Mutating a minibinder against a Toprim domain protein

The target, a Toprim domain-containing protein from Haloferacaceae, has the sequence MTYREHAAWRQELLELIGEMNKDVDAAIVEGQNDRLGLRAAGFEKRIYTCSEAGGLVQFATRIDEEWVVILTDFDPAGRKLNARLRELLSDSQITPEWRRKVGAQLTPYGRRDIESLNNLFRDHW

The starting design, a 66-residue minibinder, has the sequence MTPRQYRQMLEGILSRVNSNLAKYSARARAGSPMGEEYARFFKVRQQKRERKLAAAIRADREDAAQ

Backbone model:
């Protein structure tokens, strides 16, 4: 990837996360490094981490927002978590469009999780 | 979103929670352990959504009274 391609990719991701931030009230990610990466990309709404102890049903009990995006990993295990969370939170407004768009920006470059955003926006630390 | 629109959205959300609660309660009666677990989950969720809707109804009424 050239310098210009990398800069364009980074800018496109930043813009996408900014639009998502305007559209949803909360995001669900798997772990703390995902939370840090999503924050570094400019997401300012509530972030829940679903890899905590107590199981997925107990986790889902805490999710009260009306507009939620699910950003678990873009691998088979993360897709399974997404499906289960969509079932438990089916009364909420969860469109798969944000997950699809984010995945489309990450997976072509071999990135399979939100934690990858740390490499783009936080690695100068 | 206006107070009226927000209330109406919460009414839709509560309707979906009520449908899920009824579905999993029926499965629990038929002996499904998952039905029992999910019915408990949606019962808690119903209670939270009812409280949020009550607040939204008050806000809608206060807005209409201006």

The site on the target combines a largely nonpolar helical patch (Val57, Ala60, Thr61, Leu88) with the acidic residues Asp64, Glu66, Glu87 and Asp91. Trp67, Ser90, Ser92 and Gln93 also take part. The binder meets it with two helices, and all mutations are in the binder. Every structure and outcome here is computed; none is measured.

The first mutant is Arg49→Leu, in helix 2. Judged against the starting design, its predicted hold on the target is far looser. Arg49 forms salt bridges with the target's Glu66 and Asp91 and hydrogen bonds to Ser92 and the Asp64 backbone. Leucine can do neither and finds no lasting partner. The binder shifts, suggesting that the arginine helps fix its position.

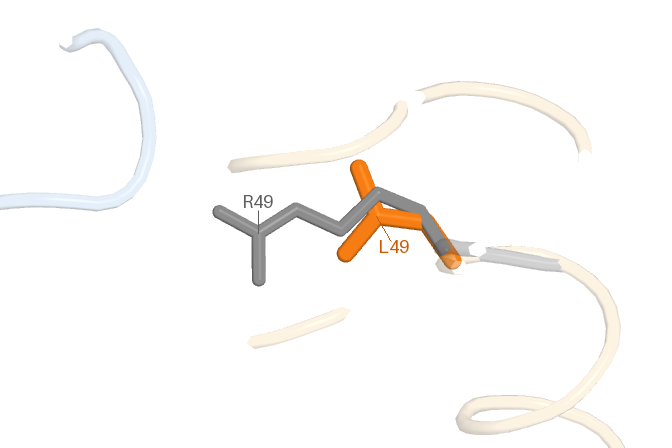
Arg49→Leu, with the old side chain gray and the new one orange; target residues, blue in other views, are too distant to appear. Here and below, any dashes link polar atoms that lie close in one sampled model; the description keeps to bonds found in a majority of the models.

The Tyr6→Phe + Phe41→Ile change is predicted to hurt binding badly. Tyr6, in helix 1, loses the hydroxyl that can hydrogen-bond to the target's Glu66. Phe41, in helix 2, gives up a ring that covers the target's Val57, Ala60, Thr61 and Leu88. The mutant cannot be placed reliably, and either mutation could be responsible.

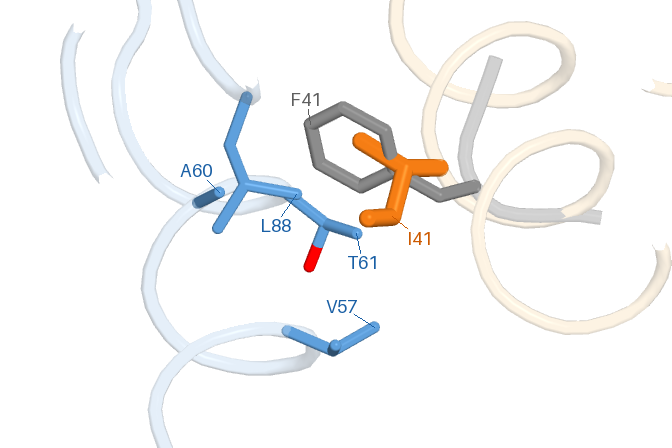
Phe41→Ile beside the target's Val57, Ala60, Thr61 and Leu88.

Mutant Tyr24→Asn + Glu37→Trp shows a large loss in predicted affinity. Tyr24, in helix 1, hydrogen-bonds to the target's Glu87, and Glu37, in helix 2, lies against its Val57. Asparagine may be too short or tryptophan too bulky, but the modelled arrangement is too uncertain to say.

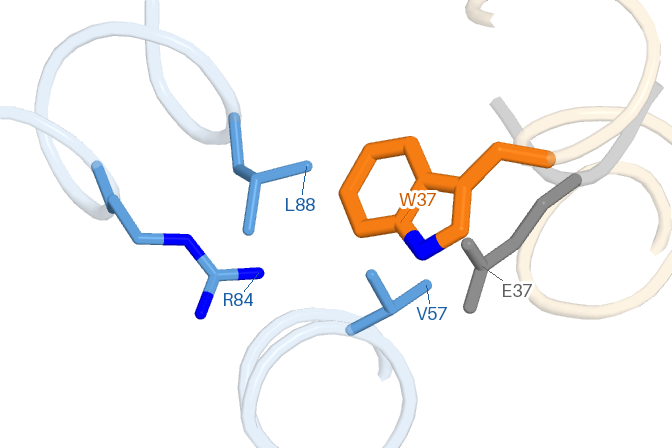
Glu37→Trp, overlaid on the earlier pose, with the target's Val57, Arg84 and Leu88.

With Val17→Pro + Lys48→His, the predicted hold is far looser. Val17 rests on the target's Asp91, while Lys48 pairs with its Asp64 and bonds to the Thr61 backbone. Proline may kink helix 1, and histidine is shorter than lysine and mostly uncharged. No trustworthy pose emerges to separate these explanations.

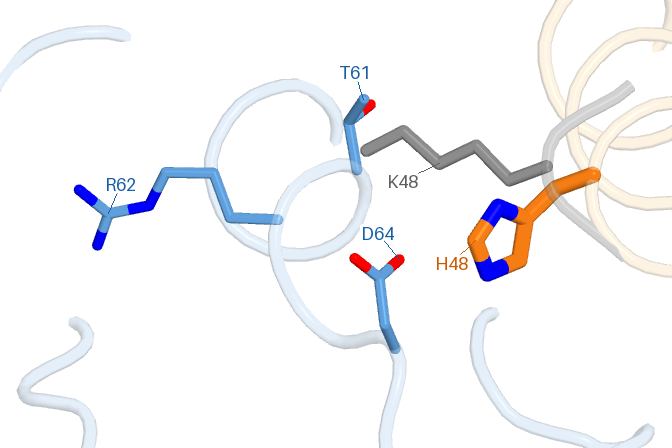
Lys48→His, overlaid on the earlier pose, with the target's Thr61, Arg62 and Asp64.

The Arg45→Leu change is expected to weaken binding greatly. From helix 2, Arg45 forms a salt bridge with the target's Asp91 and hydrogen bonds to Ser92 and the Ile63 backbone. Leucine keeps only the packing against Asp91, and the binder moves. Nonpolar contact alone seems a poor substitute for these bonds.

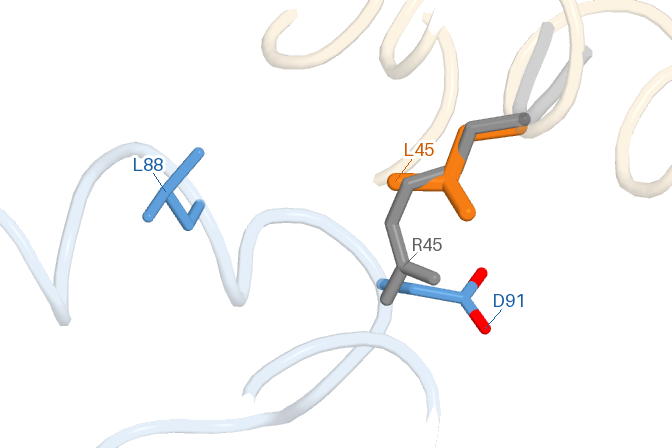
Arg45→Leu, with the old binder overlaid on the new pose, near the target's Leu88 and Asp91.

For Phe41→Trp + Arg49→Glu, computed affinity falls steeply, and the binder has no dependable placement. Tryptophan may crowd the target patch that Phe41 covers. Glutamate puts a negative charge where Arg49 pairs with the target's Glu66 and Asp91, so repulsion is also plausible.

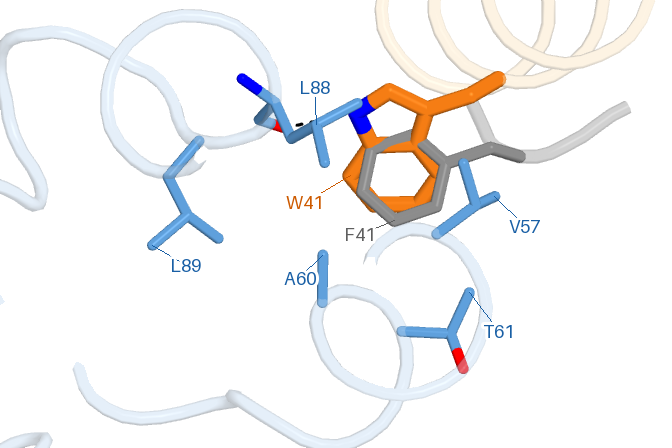
Phe41→Trp among the target's Val57, Ala60, Thr61, Leu88 and Leu89.

Against the starting design, the Tyr6→Arg mutant has a firmer predicted hold. Tyrosine's hydrogen bond and packing with the target's Glu66 give way to a salt bridge. A long, positive side chain probably complements this carboxylate better. This mutant becomes the working design, the basis for further mutations and comparisons.

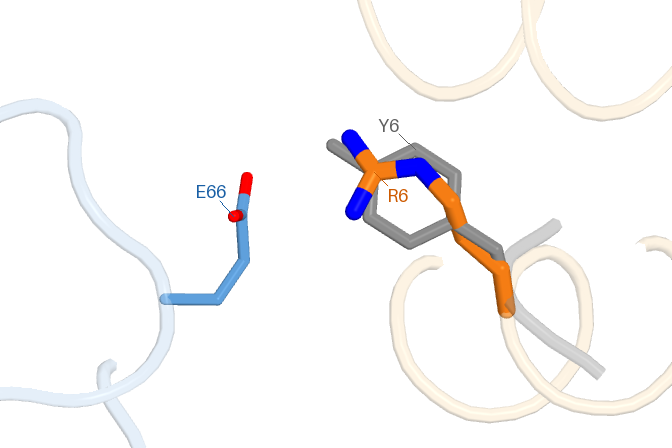
Tyr6→Arg beside the target's Glu66.

The Ile13→Phe change, in helix 1, is predicted to be about neutral for binding. Isoleucine touches the target's Glu66 and Asp91, and the ring extends to Ser92 and Gln93 as well. However, the binder's Met9 and Leu10 leave Glu66, so gains and losses may cancel. The working design keeps isoleucine.

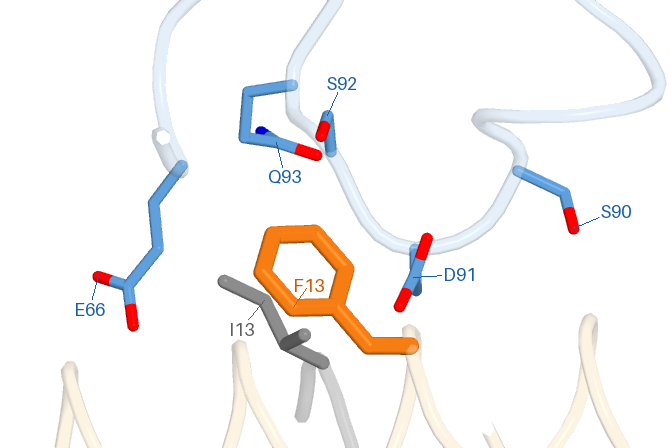
Ile13→Phe with the target's Glu66, Ser90, Asp91, Ser92 and Gln93.

Mutant Tyr24→Trp + Lys52→Met gives a large drop in predicted affinity. Trp24 retains the hydrogen bond to the target's Glu87 and packs against it. In helix 2, Met52 loses lysine's salt bridge to the target's Glu66 and its bond to the Asp64 backbone. The missing charge is the likelier cause, although it is not tested alone.

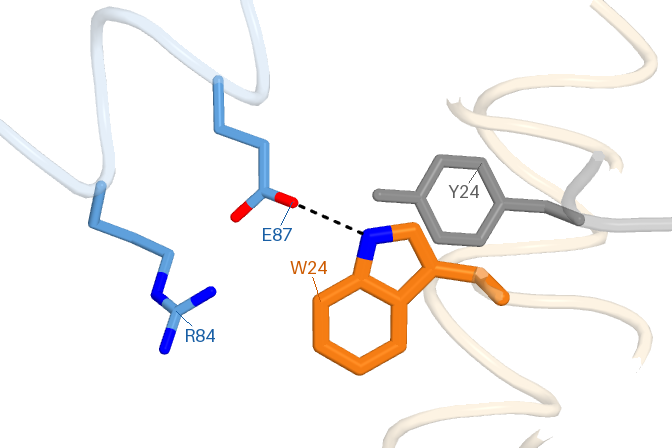
Tyr24→Trp near the target's Arg84 and Glu87.

Judged against the working design, Arg6→Lys + Met9→Ser has a much looser modelled grip. Lys6 stays positive but fails to keep the salt bridge to the target's Glu66. Met9 lies against the target's Glu66 and Trp67, whereas serine only grazes Glu66 and Gln93. Shorter side chains may leave this end of helix 1 poorly supported.

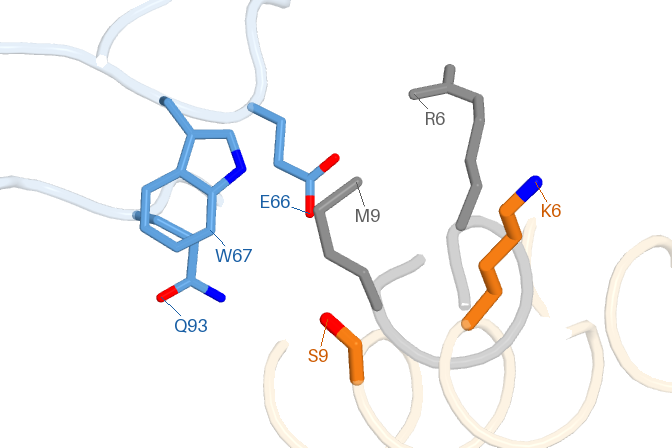
Arg6→Lys + Met9→Ser with the target's Glu66, Trp67 and Gln93.

The Ile13→Phe + Tyr38→Ile change is predicted to help binding. Phe13 again reaches the target's Ser92 and Gln93. In helix 2, Tyr38 packs against the target's Val57, Glu87 and Leu88, while isoleucine merely brushes Val57 and Leu88. Since Phe13 alone is neutral, Ile38 appears to make the difference, at least alongside it, though the contacts do not show why. Both mutations enter the working design.

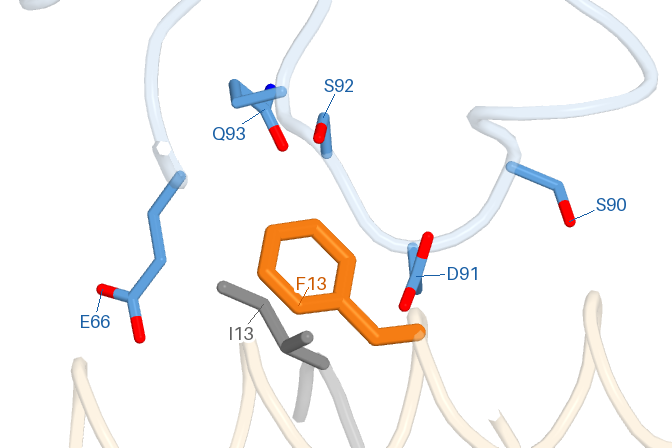
Ile13→Phe beside the target's Glu66 and Ser90 through Gln93.

Mutant Arg49→Gly suffers a large loss in computed affinity. In the current working design, Arg49 concentrates on the target's Asp91, through a salt bridge, a backbone hydrogen bond and packing. Glycine supplies none of these and may also loosen helix 2. The binder's nearby Lys52 loses its bridge to the target's Glu66.

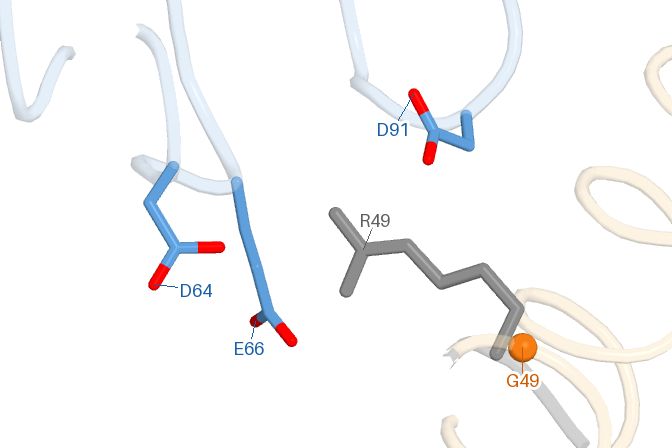
Arg49→Gly with the target's Asp64, Glu66 and Asp91.

The predicted hold of Phe41→Val + Phe42→Met is far looser than that of the working design. Val41 touches the same target residues as the ring, presumably covering them less fully. Met42 leaves the target's Leu88 for Ser90 and Asp91, and the binder's Arg6 parts from Glu66. The two rings may seat helix 2, but their contributions cannot be separated.

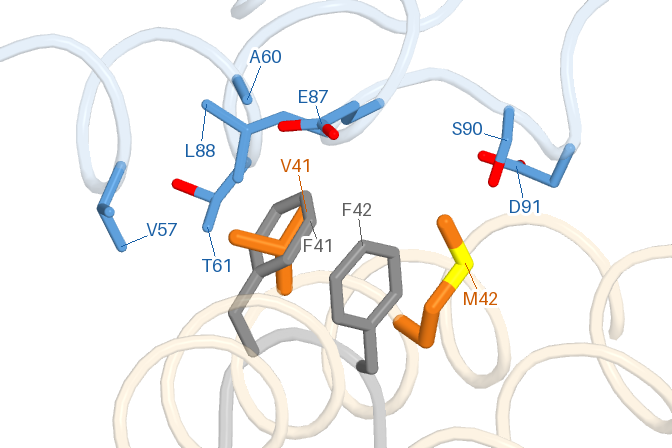
Phe41→Val + Phe42→Met with target residues including Val57, Thr61, Leu88 and Asp91.

The Arg16→Asn + Arg49→Leu change is expected to strengthen binding. In helix 1, Asn16 preserves arginine's packing and backbone hydrogen bond with the target's Ser90. Leu49 gives up the polar bonds to the target's Asp91 but, unlike glycine, still packs there. The same leucine fares badly in the starting design, where Arg49 has a wider network to lose. That context may explain the contrast, or Asn16 may compensate; the contacts do not account for the gain. Both mutations are carried forward.

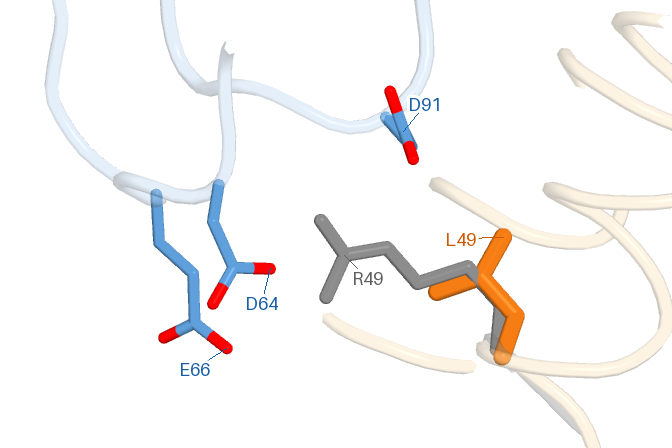
Arg49→Leu with the target's Asp64, Glu66 and Asp91.

For mutant Phe41→Asp, predicted affinity drops sharply, and no convincing complex is found. A small, charged side chain replaces the ring over the target's Val57, Ala60, Thr61 and Leu88. It probably both sacrifices packing and resists burial against this patch.

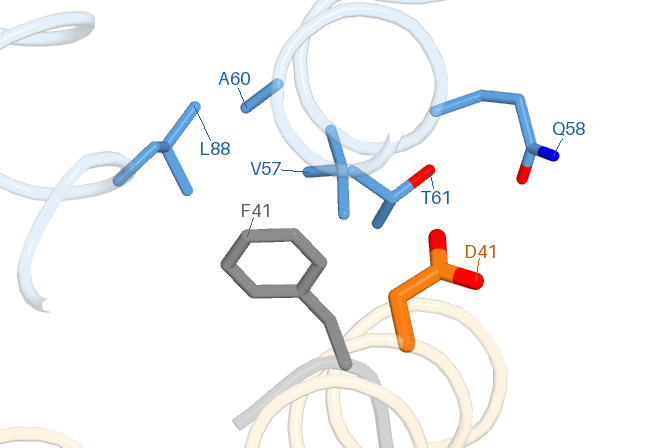
Phe41→Asp with the target's Val57, Gln58, Ala60, Thr61 and Leu88.

Compared with the working design, Arg6→Lys + Phe13→Val has a far weaker predicted hold. This time Lys6 keeps the salt bridge to the target's Glu66. Val13 touches the target's Asp91 but no longer Ser92 or Gln93, and the binder's Asn16 comes away from Ser90. Lost bulk at position 13 is a plausible cause, though lysine may contribute.

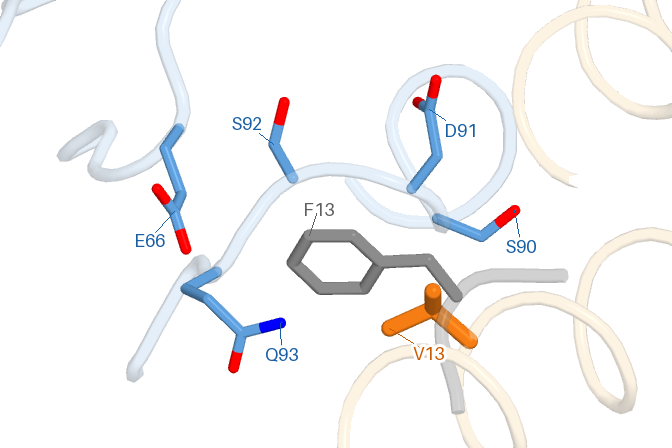
Phe13→Val with the target's Glu66, Ser90, Asp91, Ser92 and Gln93.

The best design overall carries Tyr6→Arg + Ile13→Phe + Arg16→Asn + Tyr38→Ile + Arg49→Leu. It is predicted to bind far better than the starting design, with a confidently modelled interface. Its sequence is MTPRQRRQMLEGFLSNVNSNLAKYSARARAGSPMGEEIARFFKVRQQKLERKLAAAIRADREDAAQ

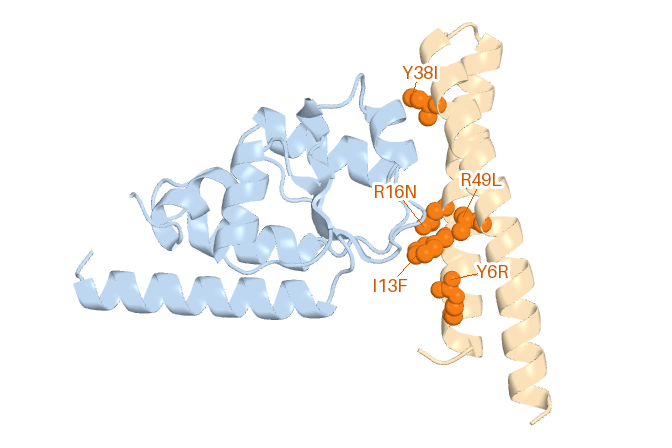
The final complex, with the target pale blue, the binder pale orange and the mutated side chains as orange spheres.

The predictions favor a binder that covers the target's nonpolar patch and meets its acidic residues with positive charge. Phe41 covers the patch, with Phe42 beside it on the target's Leu88. The binder's Arg6 and Lys52 pair with Glu66, Arg45 with Asp91, Lys48 with Asp64 and Lys23 with Glu87. Along helix 1, Met9 and Phe13 supply bulk against the target's Trp67 and its Asp91 to Gln93 loop, while Asn16, Asn20 and Tyr24 supply hydrogen bonds to Ser90 or Glu87. Position 38 can be smaller than tyrosine, and position 49 accepts leucine only in the later setting, alongside Asn16.

The clearest things to avoid are aspartate at binder position 41, leucine at 45 and glycine at 49. Evidence from paired mutations also cautions against other replacements for Phe41, small residues at 9 or 13, lysine at 6, proline in helix 1, an acid at 49, and loss of charge at 48 or 52.